The target was a bacterial ribosomal subunit interface protein, and the binder was an antibody Fv. Its site on the target spanned a β-sheet face, an adjoining loop and part of a helix. Structures and outcomes alike were computed, so each change in binding described here was a prediction and not a measurement.

Target sequence: MQVQINTDKNIKGGVPLSNHVQALLETRLHRYRDRLTRIEAHLSDENGHKSGSGGDDKRCVMEARPRGLHPLAVTHVAGNLDQALTGACEKLERLLESTLSQLDDPRGKPLENFD

Starting Fv: VH: QVQLVQSGAEVKKPGSSVKVSCKASGGTLSRYYMGWVRQAPGQGLEWVGSVFVEINKANYARKFQGRVTITADKSSNIAYMELTSLRFEDTAVYYCARGLPRTLDDDAYRLYYGYGVWGQGTTVTVSS VL: QSALTQPPSASGSPGQSVTISCTGTYNDVRDLNYVSWYQQHAGKVPKLMIFEVSKRPSGVPDRFSGSKSGNTASLTVSGLQAEDEADYYCSSYAAGTDTYVFGGGTKLTVL

Predicted complex (target, then binder):
Amino acid sequence: MQVQINTDKNIKGGVPLSNHVQALLETRLHRYRDRLTRIEAHLSDENGHKSGSGGDDKRCVMEARPRGLHPLAVTHVAGNLDQALTGACEKLERLLESTLSQLDDPRGKPLENFD
Amino acid sequence: QVQLVQSGAEVKKPGSSVKVSCKASGGTLSRYYMGWVRQAPGQGLEWVGSVFVEINKANYARKFQGRVTITADKSSNIAYMELTSLRFEDTAVYYCARGLPRTLDDDAYRLYYGYGVWGQGTTVTVSS
Amino acid sequence: QSALTQPPSASGSPGQSVTISCTGTYNDVRDLNYVSWYQQHAGKVPKLMIFEVSKRPSGVPDRFSGSKSGNTASLTVSGLQAEDEADYYCSSYAAGTDTYVFGGGTKLTVL
Repeated sequence: MQVQINTDKNIKGGVPLSNHVQALLETRLHRYRDRLTRIEAHLSDENGHKSGSGGDDKRCVMEARPRGLHPLAVTHVAGNLDQALTGACEKLERLLESTLSQLDDPRGKPLENFD
Repeated sequence: QVQLVQSGAEVKKPGSSVKVSCKASGGTLSRYYMGWVRQAPGQGLEWVGSVFVEINKANYARKFQGRVTITADKSSNIAYMELTSLRFEDTAVYYCARGLPRTLDDDAYRLYYGYGVWGQGTTVTVSS
Repeated sequence: QSALTQPPSASGSPGQSVTISCTGTYNDVRDLNYVSWYQQHAGKVPKLMIFEVSKRPSGVPDRFSGSKSGNTASLTVSGLQAEDEADYYCSSYAAGTDTYVFGGGTKLTVL
């Protein structure tokens, strides 16, 4: 499972941030590591609330590539980067569980096309 | 009901560039792939590339890699395709198209390439 | 060479069924899990008829059906009508390259 991190111009990236995101994804999505080829995390500052600091202005979009399927995406907005990342990761975990459980459903349908 | 309206026909010389716009009305481009598909006279459909509008990230067919740039502005609901170093064989109708609807919710969705809504097409003619 | 192969033409008489094939020739499109079919009348924009192998968008008649077996997807048009005369394209997502591919097209003639 490959992990890629991208930031917009309003967020200072670097090795510490990239290492943190990679560790989070590898820990939280460990059970899917053989079902995914790639995850991309895109972090942005949504040019948030003008009147103060306290709005939800940090955005995380995660795009996951399950083997042989169309990409999946999640979006989460929060007051800081860590909350945006964690929230997006939780949404992605739920989306992967629901998507992959449908493919593994044994209800009378053979999985002949699922390799 | 979303509609896609493209910019007008273009006549270009070899070696020049063209930029085609695609504006959505009656619906959003956010959380969709927007694709560009061309059709040369008397020929079939050819996928040029797509952009994930939410983050403005594009993928291209190998033959166009290095010559094409596909972008989107989600706030204005416009997608763009720019093709550089034009050749005679780039003469075609260029369509924009929006990917299929999401299957879950606004914050967790599948990204479909299958194109349910098409623009009217933009004829690009490369002629000396 | 297209990664999806279609016959260049097909024909049938009104009321008959016609099946158009689409065969994946490269490994990254061979599974055909996300085949779509498009109809294009002369001088018109393409219209999506089938997606995800066998699903019909709202407004597409149920006489259009899709299926797959092995590395071949099929579009079947039953109860053929004169208005079904058009070009038909299959397409697939290629997960290995994260790209989209069209077949070469099939001209369906209604006799």

Numbering runs sequentially along each chain rather than by an antibody scheme. Binder residues carry the label VH or VL, and all others belong to the target.

In the starting model, CDR-H2 lay across the sheet, where Val61 sat among charged residues such as Glu40, Arg59 and Glu63. CDR-H3 ran alongside the target backbone, hydrogen bonding to Pro71, Ala73 and Thr75, and reached Lys91 and Leu95 in the helix. VL covered the loop from Gly68 to Pro71. Each step was made on the best design so far, the incumbent, and compared with it.

The first step, VH Arg110Asn in CDR-H3, was predicted to be deleterious. The arginine had rested against Leu72, whereas the variant could not be placed on the target with confidence. Asparagine is short and polar, and may have lacked the reach to cover the leucine, although no reliable structure was available to show this. The starting design remained the incumbent.

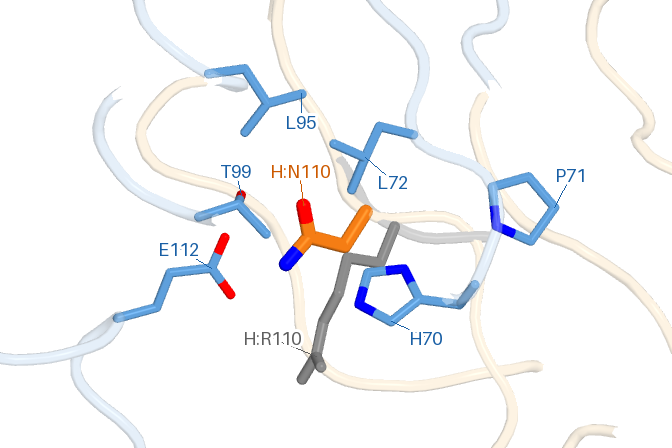
VH Arg110Asn near target His70, Leu72 and Thr99, with the old side chain in gray, the new one in orange and target residues in blue. Only one of the repeated predictions is pictured each time, with dashes for its possible hydrogen bonds; some don't hold up in repeat predictions, and the text doesn't count them.

VH Arg31Gly + VH Phe52His + VH Leu111His came out far behind in the prediction and was discarded. VH Arg31, in CDR-H1, had no persistent contact. VH Phe52 of CDR-H2 had covered Val61, Glu63 and Ala73, and VH Leu111 of CDR-H3 had met Glu63, Pro71 and Ala73. The variant again had no trustworthy pose. Two polar imidazoles may have been poor replacements for this shared hydrophobic cover, but the three substitutions were not separated.

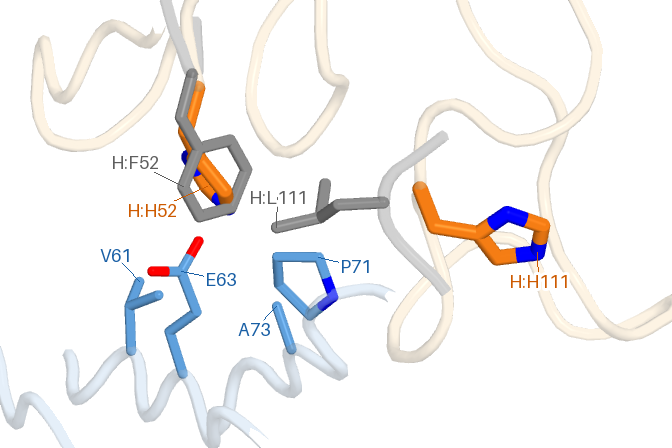
VH Leu111His and VH Phe52His with target Val61, Glu63, Pro71 and Ala73.

VH Leu104Phe, in CDR-H3, was predicted to be neutral. The leucine had lain against Leu95 of the helix, while the phenylalanine only grazed Asn113. Elsewhere, VH Thr103 met Glu112 and VL Asp98 gained a salt bridge to Arg38. Either these gains offset the loss or the Leu95 contact was worth little. The incumbent stayed.

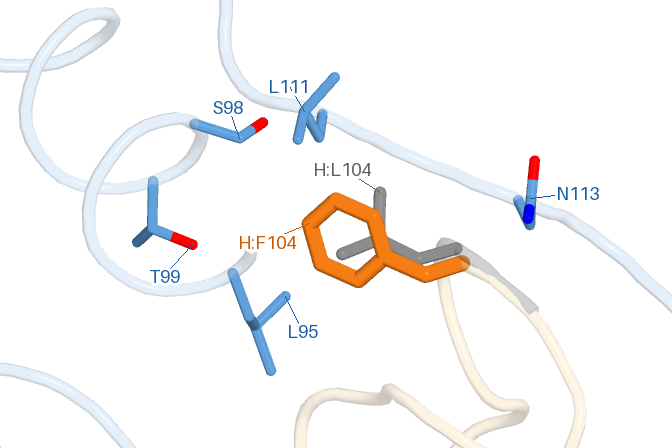
VH Leu104Phe with target Leu95, Thr99 and Asn113.

VH Tyr113Ile, also in CDR-H3, was predicted to stabilize the complex and became the incumbent. The tyrosine had made only glancing contact with His70, but the isoleucine packed against it. Other parts of the loop engaged as well: VH Pro101 with Phe114, VH Asp107 with Thr75 and VH Tyr109 with Val74. The compact, branched side chain may have let CDR-H3 seat more closely, outweighing losses that included the hydrogen bond from VH Tyr33 to Glu63.

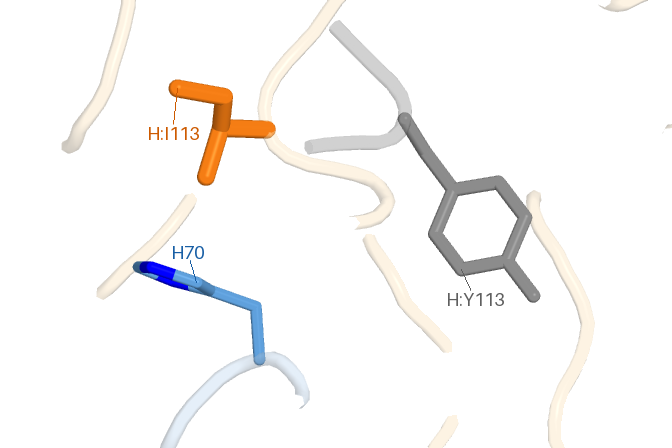
VH Tyr113Ile beside target His70, with the old binder laid onto the new pose.

VL Asp98Asn, in CDR-L3, left predicted binding about the same and was not retained. The aspartate had formed salt bridges with Arg38 and Arg65. The amide merely lay against Arg65, and VH Phe52 lost contact with Glu63. The ion pairs apparently contributed little overall, as often happens when pairing charges barely repays the cost of taking them out of water.

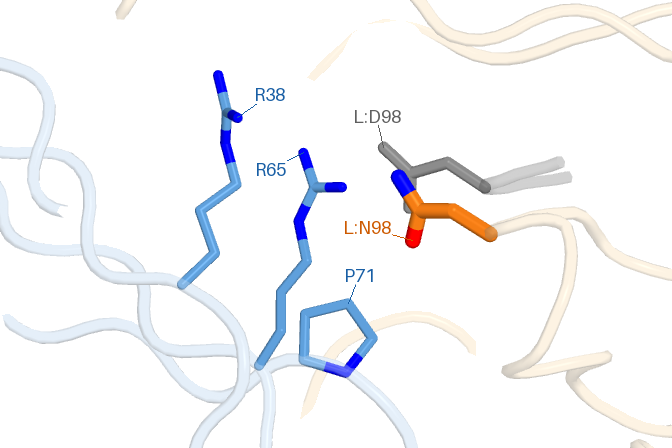
VL Asp98Asn with target Arg38, Arg65 and Pro71.

VH Ile55Phe + VL Ser58Ile + VL Tyr93Gln was predicted to bind more weakly, and the incumbent stood. In CDR-H2, the phenylalanine extended the isoleucine's contact with His42 and Val61 to Glu40 and Glu63, but neighboring VH Phe52 lost Val61 and Ala73. VL Ile58, in CDR-L2, reached Asn113 where the serine had no steady partner. In CDR-L3, VL Tyr93 had covered Leu69, His70 and Pro71, whereas the glutamine only brushed Arg65. Crowding on the sheet and uncovering of the loop were both plausible causes.

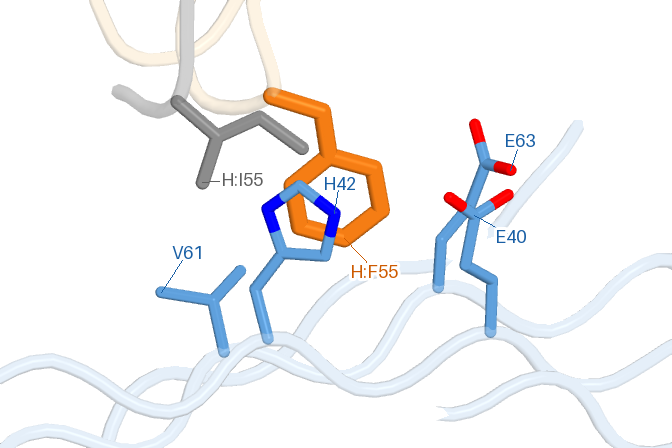
VH Ile55Phe with target Glu40, His42, Val61 and Glu63.

VH Pro101Ile + VH Arg110Tyr came out ahead in the prediction, and both CDR-H3 substitutions were carried forward. In the incumbent, VH Arg110 had contacted His70 and Leu72 and paired with Glu112. The tyrosine gave up that salt bridge, kept Leu72, and both packed against and hydrogen bonded to Thr99. A ring tipped with a hydroxyl seemed well matched to a leucine beside a threonine. VH Ile101 only skimmed Asn113, Phe114 and Asp115, where the proline had rested on Phe114. The pose also shifted, and VH Tyr33 gained hydrogen bonds to Glu63 and Arg65, so this step alone could not assign the credit.

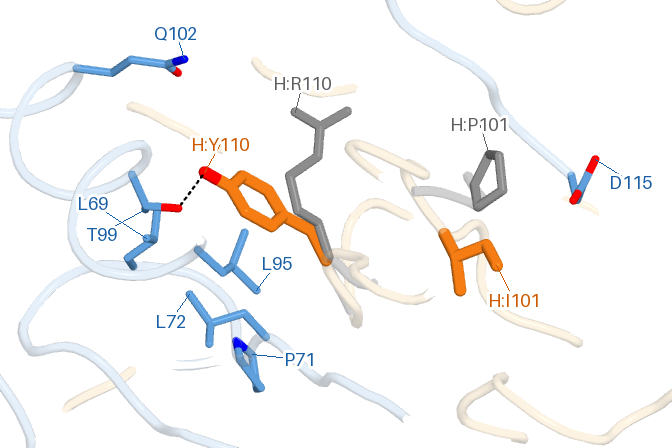
VH Arg110Tyr and VH Pro101Ile with target Leu72, Thr99, Gln102 and Asp115.

VH Asn59Lys + VH Leu104Asn + VH Tyr112Trp was predicted to destabilize the complex and was dropped. In CDR-H3, the tryptophan improved on the tyrosine's faint contact with His70, adding packing and a backbone hydrogen bond, while VH position 104 traded a marginal contact with Leu95 for one with Glu112. In CDR-H2, however, an asparagine that had grazed Arg65 became a positive charge near Arg38, and VH Tyr33 lost its bond to Arg65. Repulsion may have outweighed any gain at His70.

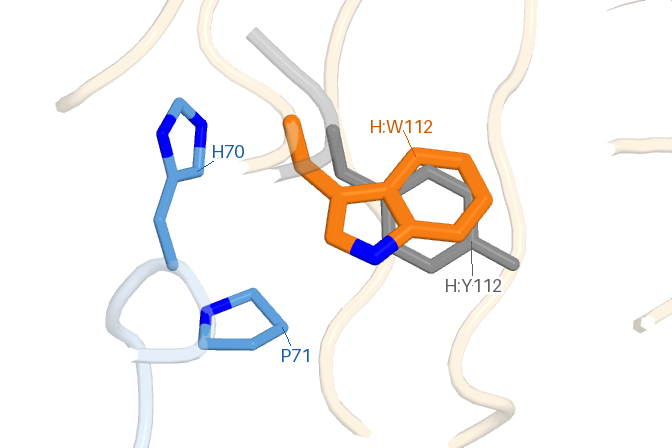
VH Tyr112Trp with target His70 and Pro71.

VH Ile55Val + VH Asp107Glu + VL Tyr34Trp was neutral in the prediction and was not kept. The valine retained His42 and Val61 but no longer reached Glu40. The longer acid in CDR-H3 lost Lys91, salt bridge included, yet preserved the main-chain hydrogen bond with Thr75. In CDR-L1, the tryptophan exchanged His70 for Gly68 and hydrogen bonded to the backbone of Leu69. The substitutions may each have been mild, or their effects may have canceled.

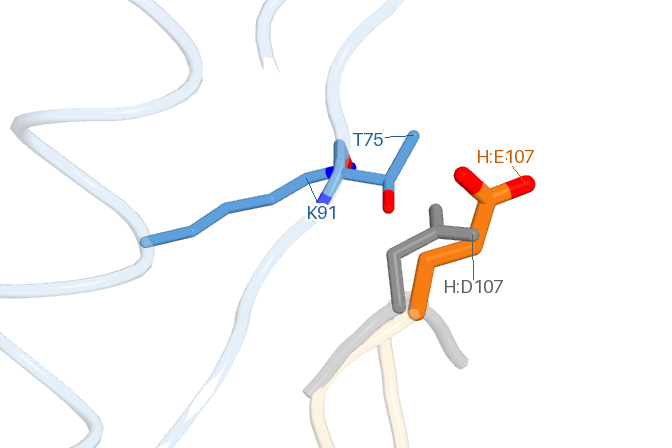
VH Asp107Glu with target Thr75 and Lys91.

VH Ile55Gln on its own was also predicted to be neutral, leaving the incumbent in place. Glutamine covered Glu40, His42 and Val61, as isoleucine had, and added hydrogen bonds to the backbones of Glu40 and Val61. Those bonds perhaps only compensated for desolvating the amide. The position evidently did not require a purely hydrophobic residue.

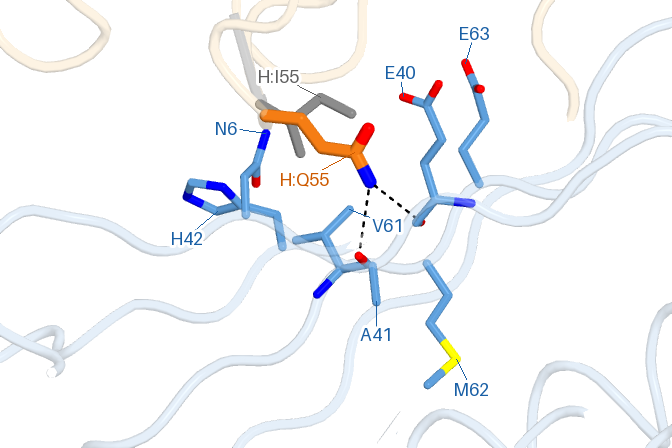
VH Ile55Gln with target Glu40, His42 and Val61.

VH Lys57Ala, in CDR-H2, made no appreciable difference to predicted binding and was set aside. The lysine had lain against Glu40 but also close to the like charge of Arg38. Alanine scarcely reached Glu40, and VH Leu111 picked up contact with Ala73. Removing a favorable and an unfavorable neighbor together may explain the even result.

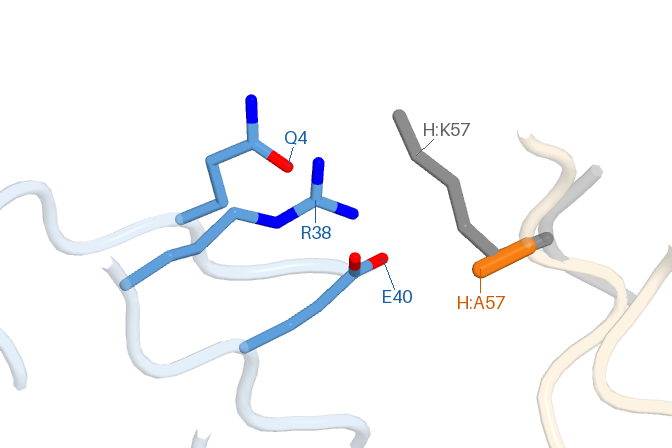
VH Lys57Ala with target Gln4, Arg38 and Glu40.

VH Phe52Asn + VH Tyr109Gln + VL Tyr93Arg came out behind in the prediction and was rejected. The asparagine replaced ring packing on Glu63 with a hydrogen bond. In CDR-H3, the glutamine kept both the tyrosine's contact and its main-chain bond with Ala73. VL Tyr93, which by then hydrogen bonded to Arg65, became a positive charge beside that same arginine. This repulsion was a likely liability, although removing three aromatic rings at once left the cause uncertain.

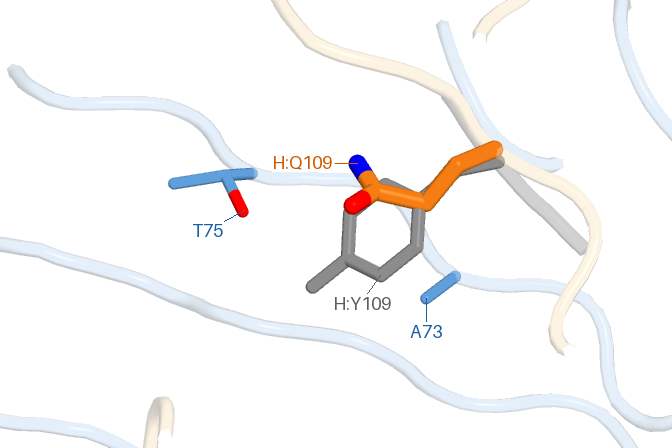
VH Tyr109Gln with target Ala73 and Thr75.

The reversion VH Tyr110Arg was predicted to bind more weakly, so the tyrosine stayed. Arginine contacted His70 and Leu72 but lost both the packing and the hydrogen bond at Thr99. Because VH Ile101 was unchanged, this step isolated the benefit of the tyrosine. Together with the earlier asparagine result, it suggested that the position rewarded a side chain able to span Leu72 and Thr99.

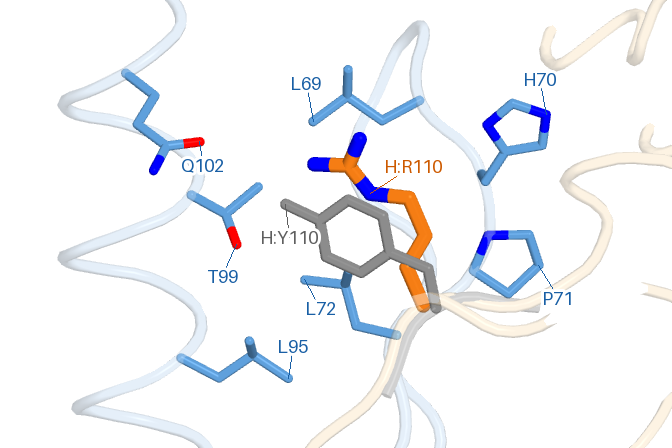
VH Tyr110Arg with target His70, Leu72 and Thr99.

VH Glu54Trp + VH Ile55Gln + VL Tyr93Gly was predicted to be strongly deleterious and was discarded. In CDR-H2, the tryptophan lay against Arg59 and Val61 but could not replace the glutamate's salt bridge to Arg59. The glutamine still met Glu40 and His42, though not Val61. The glycine lost the tyrosine's hydrogen bond to Arg65 and had no stable contact. Since VH Ile55Gln had been neutral alone, suspicion fell on the other two substitutions or on the combination.

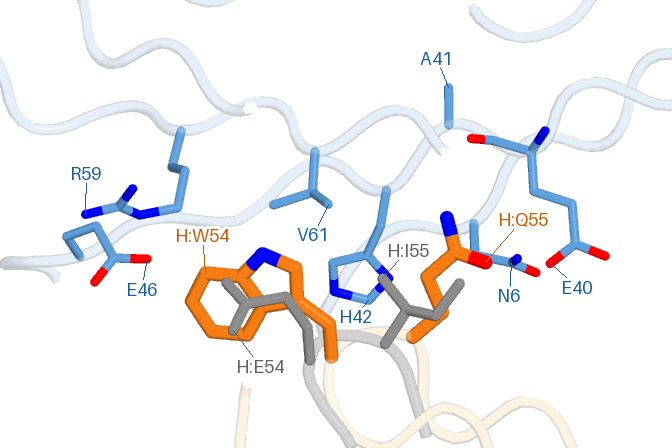
VH Ile55Gln and VH Glu54Trp with target Glu40, His42, Arg59 and Val61.

VH Arg102His, in CDR-H3, neither stabilized nor destabilized the predicted complex appreciably, and the incumbent was kept. The arginine had rested on Phe114, and the histidine rested instead on the target's Leu111. One contact with the C-terminal tail appeared to serve about as well as the other.

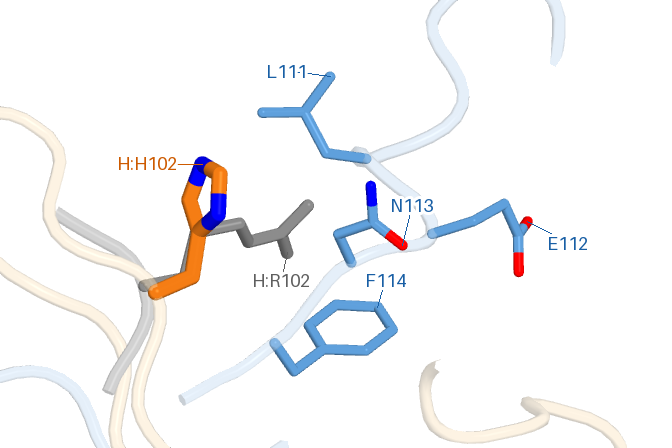
VH Arg102His with target Leu111, Glu112, Asn113 and Phe114.

VH Leu100Phe + VH Arg102Lys + VL Asp98Asn was predicted to bind more tightly and became the incumbent. At the base of CDR-H3, a leucine that had hardly reached Asp115 gave way to a phenylalanine packed against Phe114. VH Lys102 relinquished the arginine's contact with Phe114 and only brushed Glu112. VL Asn98 stayed against Arg65 without the salt bridge, while VH Tyr33 gained packing on Glu63 and VH Ile113 on Pro71. The new aromatic pair was an attractive explanation, since VL Asp98Asn and a different substitution of VH Arg102 had each been neutral earlier, but VH Leu100Phe was never tested alone.

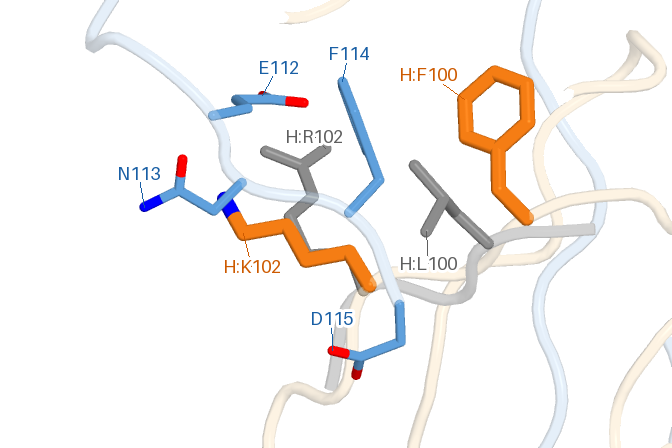
VH Arg102Lys and VH Leu100Phe with target Glu112, Asn113, Phe114 and Asp115.

This design was the best overall and came out far ahead of the start in the prediction, with a confidently modeled interface. It carried VH Leu100Phe + VH Pro101Ile + VH Arg102Lys + VH Arg110Tyr + VH Tyr113Ile + VL Asp98Asn.

Final Fv: VH: QVQLVQSGAEVKKPGSSVKVSCKASGGTLSRYYMGWVRQAPGQGLEWVGSVFVEINKANYARKFQGRVTITADKSSNIAYMELTSLRFEDTAVYYCARGFIKTLDDDAYYLYIGYGVWGQGTTVTVSS VL: QSALTQPPSASGSPGQSVTISCTGTYNDVRDLNYVSWYQQHAGKVPKLMIFEVSKRPSGVPDRFSGSKSGNTASLTVSGLQAEDEADYYCSSYAAGTNTYVFGGGTKLTVL

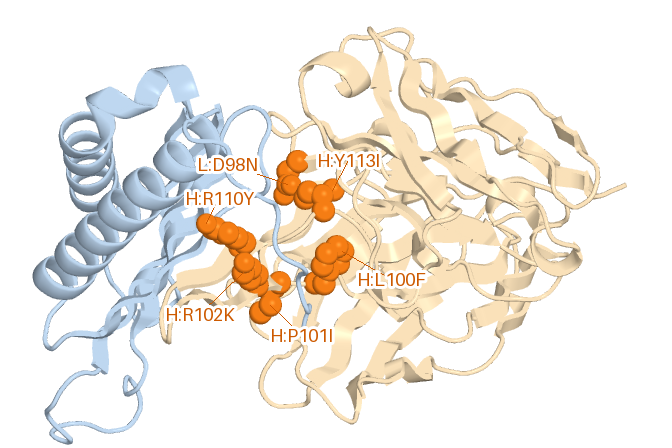
The whole final complex, with the target in pale blue, the binder in pale orange and the side chains that differ from the start as orange spheres.

The predictions favored a CDR-H3 held by main-chain hydrogen bonds to Pro71, Ala73 and Thr75, through VH Leu111, VH Tyr109 and VH Asp107. On that foundation, the best-supported preferences were tyrosine at VH 110, spanning Leu72 and Thr99, and a compact hydrophobe at VH 113, beside His70 and Pro71. An aromatic ring at VH 100, facing Phe114, was favored on less direct evidence.

The predictions also favored retaining VH Phe52 and VH Leu111 as hydrophobic cover, VH Glu54 as the partner of Arg59, and VL Tyr93. Every variant that replaced one of these fell behind, though always with other substitutions present. VH positions 55, 57, 102 and 104 and VL position 98 each tolerated a single substitution, and extra hydrogen bonds or salt bridges did not reliably improve predicted binding. The features to avoid were a short polar residue at VH 110 and, more tentatively, added bulk at VH 54 or 55 and new positive charge near Arg38 or Arg65.